A glycine at the start of a helix marks this site on a PadR-like family transcriptional regulator. With no side chain to shield it, its backbone lies open to hydrogen bonding with the binder, an antibody Fv. All structures and binding effects described here are computed, and none has been measured.

Target sequence: MSKIPELTTAEQQTLLAIMIQHPNAYGVSIRDEIKKRTDREYSFGSIYAVLERLEDRGLISSREGEATAARGGRKKQYFAITGPGQLALQASLRALDAMRDGLEIEGASA

Starting antibody: VH: QVQLQESGPGLVKPSETLSLTCTVSGFSASSYIWHWVRQAPGKGLEWLGVIYGLGITFYNTPFTSRLTISVDTSKNQFSLKLSSVTAADTAVYYCARQDDSSFDHWGQGTLVTVSS VL: EIVLTQSPDFQSVTPKEKVTITCRASQSVFSYLHWYQQKPDQSPKLLIKHASELASGIPSRFSGSGSGTDFTLTINSLEAEDAATYYCQQSFLFPWTFGQGTKLEIK

Predicted structure:
Amino acid sequence: MSKIPELTTAEQQTLLAIMIQHPNAYGVSIRDEIKKRTDREYSFGSIYAVLERLEDRGLISSREGEATAARGGRKKQYFAITGPGQLALQASLRALDAMRDGLEIEGASA
Amino acid sequence: QVQLQESGPGLVKPSETLSLTCTVSGFSASSYIWHWVRQAPGKGLEWLGVIYGLGITFYNTPFTSRLTISVDTSKNQFSLKLSSVTAADTAVYYCARQDDSSFDHWGQGTLVTVSS
Amino acid sequence: EIVLTQSPDFQSVTPKEKVTITCRASQSVFSYLHWYQQKPDQSPKLLIKHASELASGIPSRFSGSGSGTDFTLTINSLEAEDAATYYCQQSFLFPWTFGQGTKLEIK
Repeated sequence: MSKIPELTTAEQQTLLAIMIQHPNAYGVSIRDEIKKRTDREYSFGSIYAVLERLEDRGLISSREGEATAARGGRKKQYFAITGPGQLALQASLRALDAMRDGLEIEGASA
Repeated sequence: QVQLQESGPGLVKPSETLSLTCTVSGFSASSYIWHWVRQAPGKGLEWLGVIYGLGITFYNTPFTSRLTISVDTSKNQFSLKLSSVTAADTAVYYCARQDDSSFDHWGQGTLVTVSS
Repeated sequence: EIVLTQSPDFQSVTPKEKVTITCRASQSVFSYLHWYQQKPDQSPKLLIKHASELASGIPSRFSGSGSGTDFTLTINSLEAEDAATYYCQQSFLFPWTFGQGTKLEIK
């Protein structure tokens, strides 16, 4: 088995947000999804740094979308999880599941 | 040993909903990644979509408005519903397990014919 | 969407010959390219994963090579049981896609 990249908490949350919003995930919507689901409020700088790191590692891919008036006419970058990103995320989630085996944590989902 | 078995009606009328289940043995359906693939008679393989154990789905572009993939953990099954079928949806439907980014286990396939 | 184009579509071959089938991706899929064999009226069977890794239980006469956009499946010393249709499949980006298939027949 090839070595699977380790993921930080922010990287896991970002990959999950990208999957949830597929195919239209972009920086603002990713940040908003993480805040909505976890109440964790990352700065835009932090989100874009995570996205850059994930893309440099081949865990996500980007494409340019259409510019919209609601966004000041700027083109959005849309992100999609790659095969390597899926494997890394799955390994990270499976590791957490292994650590929680036999534990009961209020509010946790399997 | 992992085994996958497709089941459902072999004949579906046009405009109705095609509904299939894949029964999984040897592993929990919620713990792995499951796909549907179809093959029209005499044609190649066509990827339909995937469901992750957490319920997240991805669908091939032509099917995004008609396809639903779901998992039922209590029955160790995952399912496909394809609405508004036409003769073009006549195919052998396979369920498949993803492991290490490839399809290492396939069901036997079930032919669904769309005909009046 | 990533289009996979196989060559040839069909080939009639003599037993014990070497057979080469190619798959070209419309953009890089790195090594996220897999090969399947499908015999008539059977489910596909995994042959090669990640471009070059032989799947469990597959005879060593099968091999794969390539990365990026150009991939090759090779069958050394073809056997009669290898008459089948062969598909490449990429798992780098959704939607996942298959090549159109290559049918091999044995003379």

Numbering runs sequentially along each chain and follows no antibody scheme. Antibody residues are labelled heavy or light, and all others belong to the target.

In the starting model, light Phe92 makes the backbone hydrogen bond with that glycine, Gly83, and joins light Tyr32, light Leu93 and light Phe94 in covering the stretch from Thr82 to Leu87. Heavy Tyr52, heavy Ile56 and heavy Phe58 gather around Met19 on another helix, while heavy Ile33 rests on Gln90. Each trial mutates the parent, the best design so far, and is judged against it.

The first trial, heavy Gly53→Leu in CDR-H2, is predicted to stabilize the complex. The glycine has no steady contact with the target, whereas the leucine reaches Gln90 and Leu93, a helical turn apart. Heavy Asp100 also gains contact with Leu87. The benefit probably comes from covering nonpolar surface that glycine cannot reach. This variant becomes the parent.

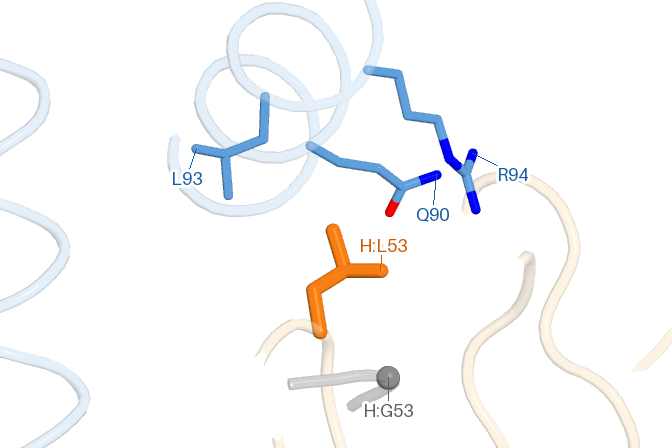
Heavy Gly53→Leu beside target Gln90, Leu93 and Arg94, with the old residue in gray, the new side chain in orange and the target's residues in blue. Each close-up shows one of several predicted models, with close polar atoms joined by dashes; some don't hold up in repeat predictions, and the text doesn't count them.

Heavy Ile33→Leu, in CDR-H1, is predicted to destabilize the complex. Isoleucine lies against Gln90, which leucine only grazes. Elsewhere, heavy Asp100 leaves Leu87, and light Tyr32 leaves both Gly83 and Leu87. Since the two side chains are isomers, the position of the branch seems to matter here. The parent keeps its isoleucine.

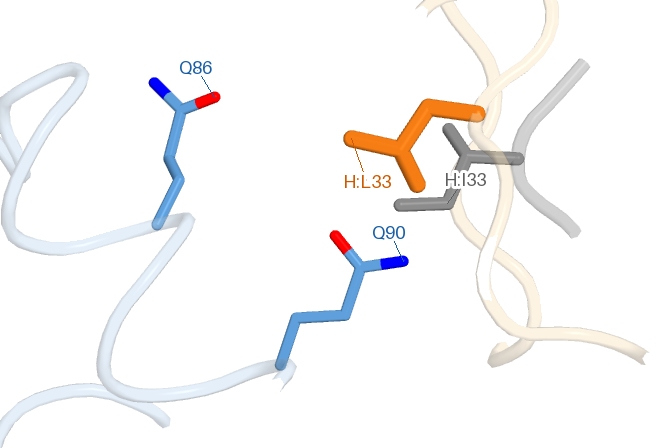
Heavy Ile33→Leu, shown with target Gln86 and Gln90.

In CDR-L3, light Phe92→Val is predicted to destabilize the complex severely. The parent's phenylalanine sits against Thr82 and Pro84 while its backbone bonds to Gly83. The variant cannot be placed reliably on the target, so its contacts are unknown. Aromatic rings pair well with proline, and a short valine may be unable to support this arrangement.

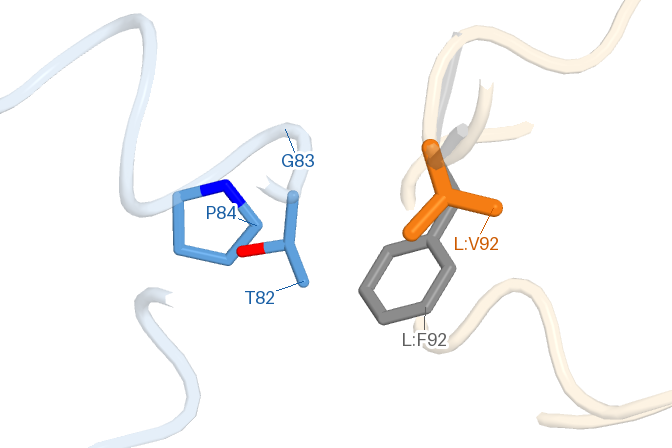
Light Phe92→Val laid onto the parent's pose, near target Thr82, Gly83 and Pro84.

Further along that loop, the prediction for light Phe94→Met is a less stable complex. The ring presses against Gln86, but methionine makes only glancing contact. Heavy Leu54 gains packing against Leu93, while light Tyr32 loses Leu87. A flexible chain probably replaces the broad, rigid face of the ring poorly, and the mutation is dropped.

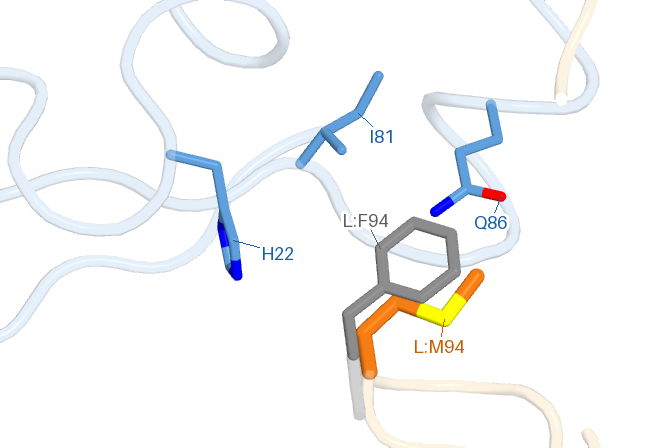
Light Phe94→Met among target His22, Ile81 and Gln86.

Light Phe94→Leu is predicted to destabilize the complex strongly. Leucine settles against His22 in place of the Gln86 that phenylalanine meets. Taken with the methionine result, this suggests that hydrophobic character alone is insufficient here, and that the side chain's shape decides which surface it covers. Phenylalanine stays.

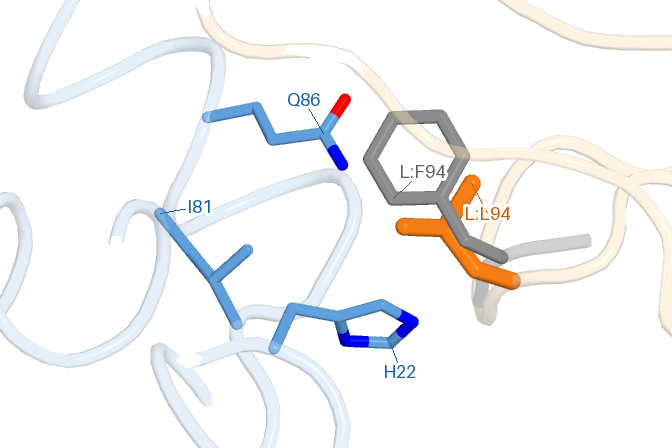
Light Phe94→Leu with target His22, Ile81 and Gln86.

A large destabilization is predicted for light Tyr32→Asp in CDR-L1. Tyrosine spans Gly83, Pro84 and Leu87 at the start of the helix, whereas aspartate merely brushes Gly83 and Pro84. This patch is largely nonpolar, so a short, charged side chain probably both uncovers it and pays a price for shedding water beside it. The parent is unchanged.

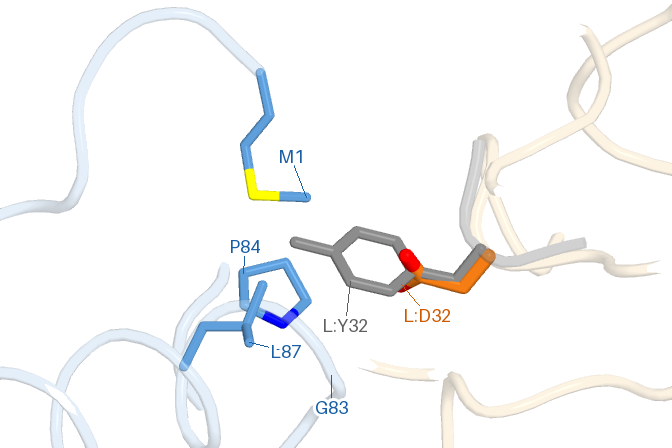
Light Tyr32→Asp, drawn with target Met1, Gly83, Pro84 and Leu87.

Heavy Phe58→Gly, in CDR-H2, is expected to destabilize the complex greatly. In the parent, the ring lies across Met19 and His22. The variant yields no trustworthy binding geometry, which leaves the cause uncertain. Removing the side chain would give up that packing and could also loosen the antibody's backbone. The glycine is not adopted.

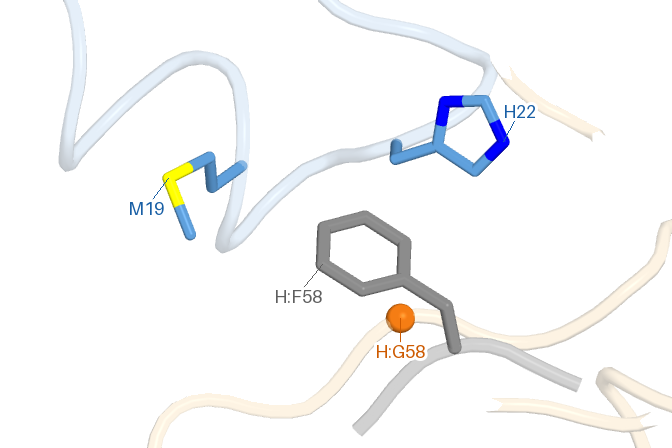
Heavy Phe58→Gly next to target Met19 and His22.

With heavy Tyr52→Leu in the same loop, the complex is predicted to be much less stable. Tyrosine contacts Met19 in the parent, while leucine contacts Gln86 instead. Other loops are affected too: heavy Asp100 loses Leu87, and light Tyr32 loses Gly83 and Leu87. The tyrosine may help seat the whole Fv across the two helices, and it is retained.

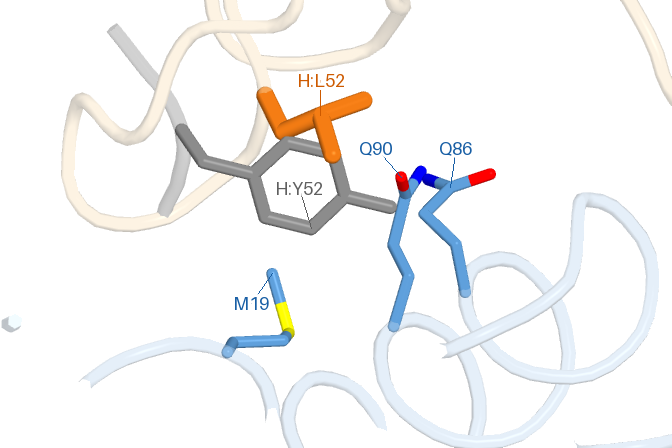
Heavy Tyr52→Leu among target Met19, Gln86 and Gln90.

Light Tyr32→Ser is predicted to destabilize the complex. Of the tyrosine's coverage of Gly83, Pro84 and Leu87, only a faint touch on Pro84 remains, and heavy Asp100 slips off Leu87. Neutral serine and charged aspartate both fall short, which points to the missing ring as a shared cause. Charge may explain why aspartate costs more. Tyrosine stays in place.

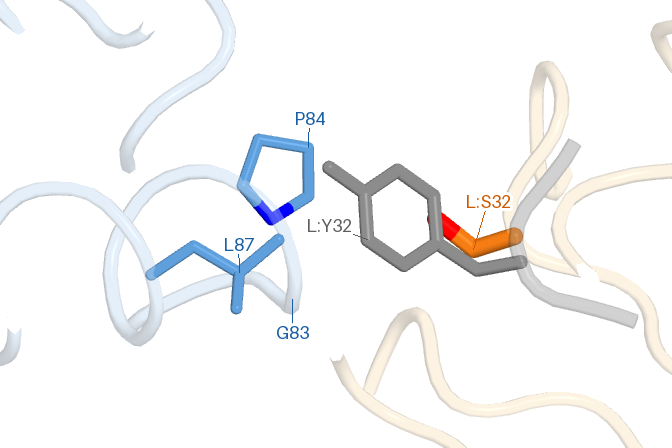
Light Tyr32→Ser beside target Gly83, Pro84 and Leu87.

In CDR-H3, heavy Asp100→Asn lowers the predicted stability of the complex. Aspartate rests against Leu87, which asparagine scarcely reaches. The two are nearly the same size, and a leucine offers no charge partner, so the contacts do not explain the preference well. An effect on loop shape is possible. The mutation is set aside.

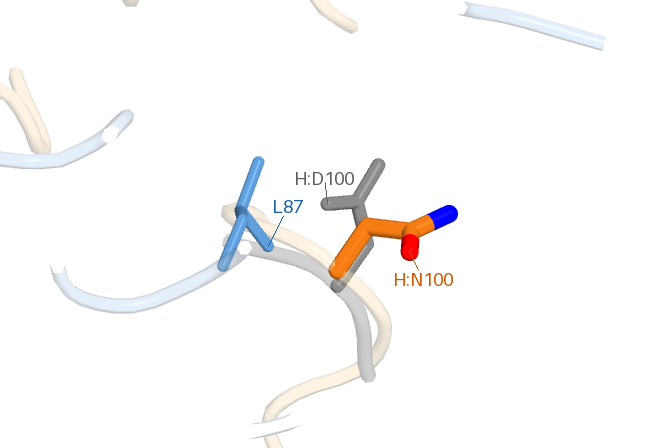
Heavy Asp100→Asn with target Leu87.

Heavy Leu54→Thr, in CDR-H2, is predicted to destabilize the complex sharply. The parent's leucine only skims Leu16 and Leu93, and the variant has no dependable placement on the target. Such faint contacts do not account for so large an effect, though a shorter, more polar side chain may suit these nonpolar neighbors poorly. Leucine is kept.

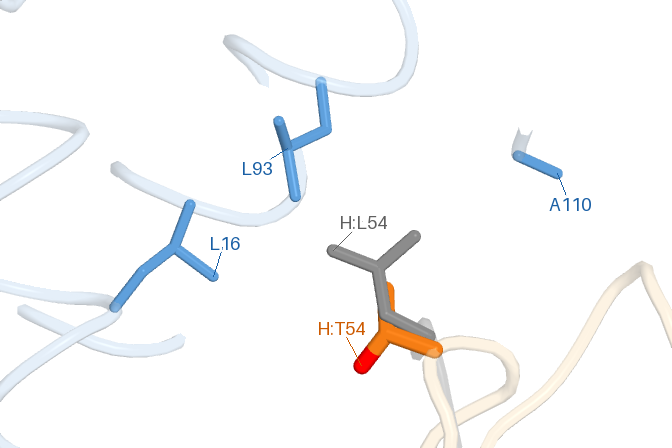
Heavy Leu54→Thr, shown with target Leu16, Leu93 and Ala110.

Light Phe30→Glu, in CDR-L1, is predicted to stabilize the complex. Phenylalanine has no consistent partner on the target, and glutamate only just meets Pro84. The firmer gains lie elsewhere, as heavy Leu54 closes onto Leu93 and light Phe94 onto Ile81. A polar residue may suit the rim better than an unused ring, but the local contacts leave the reason open. The mutation joins heavy Leu53 in the new parent.

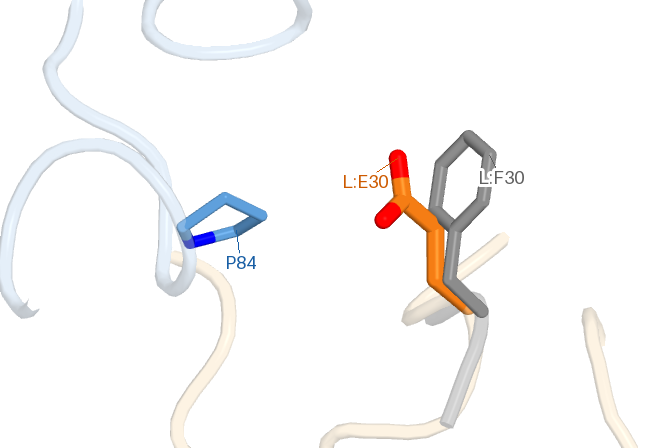
Light Phe30→Glu near target Pro84.

For light Ser91→Gly in CDR-L3, the predicted destabilization is large. Serine lightly touches Gly83 and Gln86, and glycine keeps only the touch on Gly83. Across the interface, heavy Tyr52 and heavy Leu53 both lose Gln90, and heavy Asp100 loses Leu87. The serine may have a structural role, holding its loop in a shape that a more flexible glycine does not maintain. It remains in the parent.

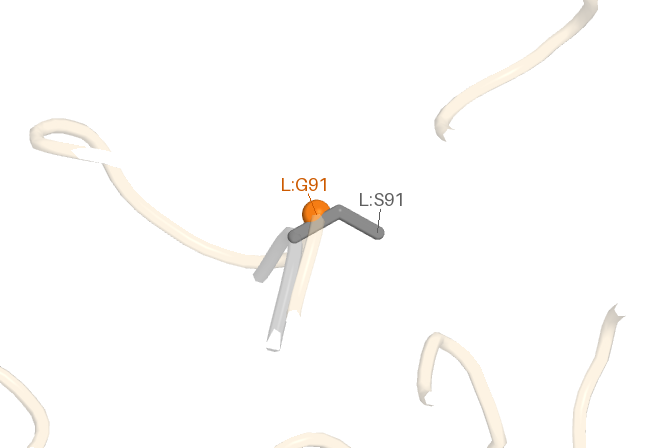
Light Ser91→Gly, with no target residue close enough to be drawn.

Heavy Phe58→Ile is predicted to stabilize the complex. Isoleucine keeps the contact with His22 but gives up Met19, which light Phe94 now reaches. Heavy Tyr52 adds packing against Leu89, and heavy Asp100 forms a backbone hydrogen bond to Gln90. Set beside the glycine variant, this suggests that the position needs a nonpolar side chain, but that a compact one lets its neighbors settle closer. The isoleucine is carried forward.

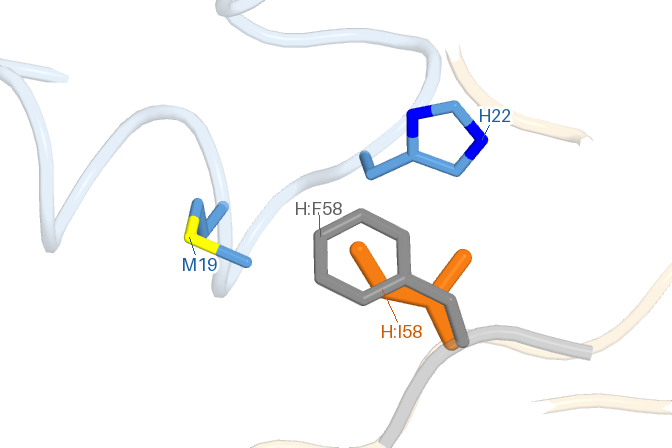
Heavy Phe58→Ile beside target Met19 and His22.

On this parent, light Phe94→Ile is predicted to destabilize the complex. The ring now bridges Met19, Ile81 and Gln86, whereas isoleucine lies against His22, as leucine does at this position. Heavy Tyr52 trades its hydrogen bond to the Gln86 backbone for another bond and packing with the same residue, and it loses Leu89. Heavy Leu53 comes away from Gln90. Isoleucine apparently cannot fill the ring's place, so the parent stands.

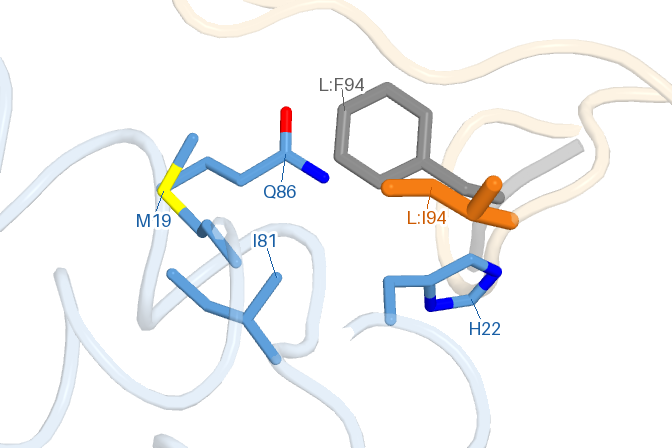
Light Phe94→Ile among target Met19, His22, Ile81 and Gln86.

The best design of the series combines heavy Gly53→Leu, light Phe30→Glu and heavy Phe58→Ile. Its complex is predicted to be far more stable than the starting one, and its interface is modelled with confidence.

Final antibody: VH: QVQLQESGPGLVKPSETLSLTCTVSGFSASSYIWHWVRQAPGKGLEWLGVIYLLGITIYNTPFTSRLTISVDTSKNQFSLKLSSVTAADTAVYYCARQDDSSFDHWGQGTLVTVSS VL: EIVLTQSPDFQSVTPKEKVTITCRASQSVESYLHWYQQKPDQSPKLLIKHASELASGIPSRFSGSGSGTDFTLTINSLEAEDAATYYCQQSFLFPWTFGQGTKLEIK

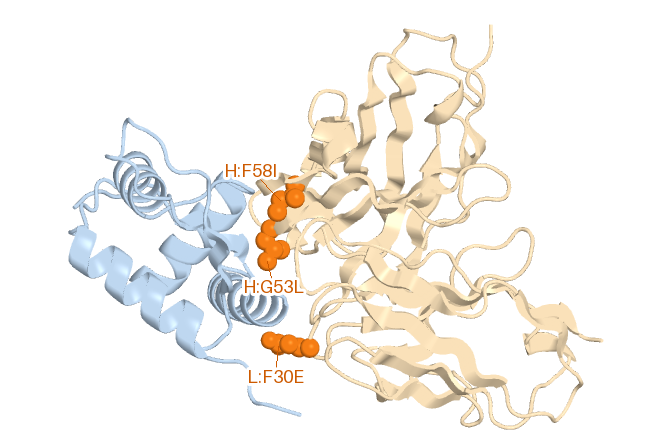
The whole final complex, with the target in pale blue, the antibody in pale orange and the side chains that differ from the start as orange spheres.

Against this target, the predictions favor aromatic rings at the center of the interface. Light Tyr32 covers Gly83, Pro84 and Leu87, and light Phe92 covers Thr82 and Pro84 while its backbone bonds to Gly83 and Gln86. Light Phe94 and heavy Tyr52 link Met19 to the helix bearing Gln86. Every nonaromatic replacement tried at these positions lowers predicted stability, even when it is hydrophobic.

Around the rings, the predictions favor aliphatic side chains of particular shapes: leucines at heavy 53 and 54 toward Leu93, and isoleucines at heavy 33 against Gln90 and at heavy 58 against His22. Gln90 also takes hydrogen bonds from heavy Gln98 and the backbone of heavy Asp100, where aspartate is preferred to asparagine. At the rim, glutamate is preferred to phenylalanine at light 30. Heavy Ile56, heavy Gln98 and light Leu93 contact the target, but their alternatives are untested.

The models argue against short or charged residues over the Pro84 and Leu87 patch, glycine at heavy 58 or light 91, and threonine at heavy 54. They also caution against treating a faint contact as permission to mutate, since replacing light Ser91 or heavy Leu54 carries a large predicted cost even when the residue hardly meets the target.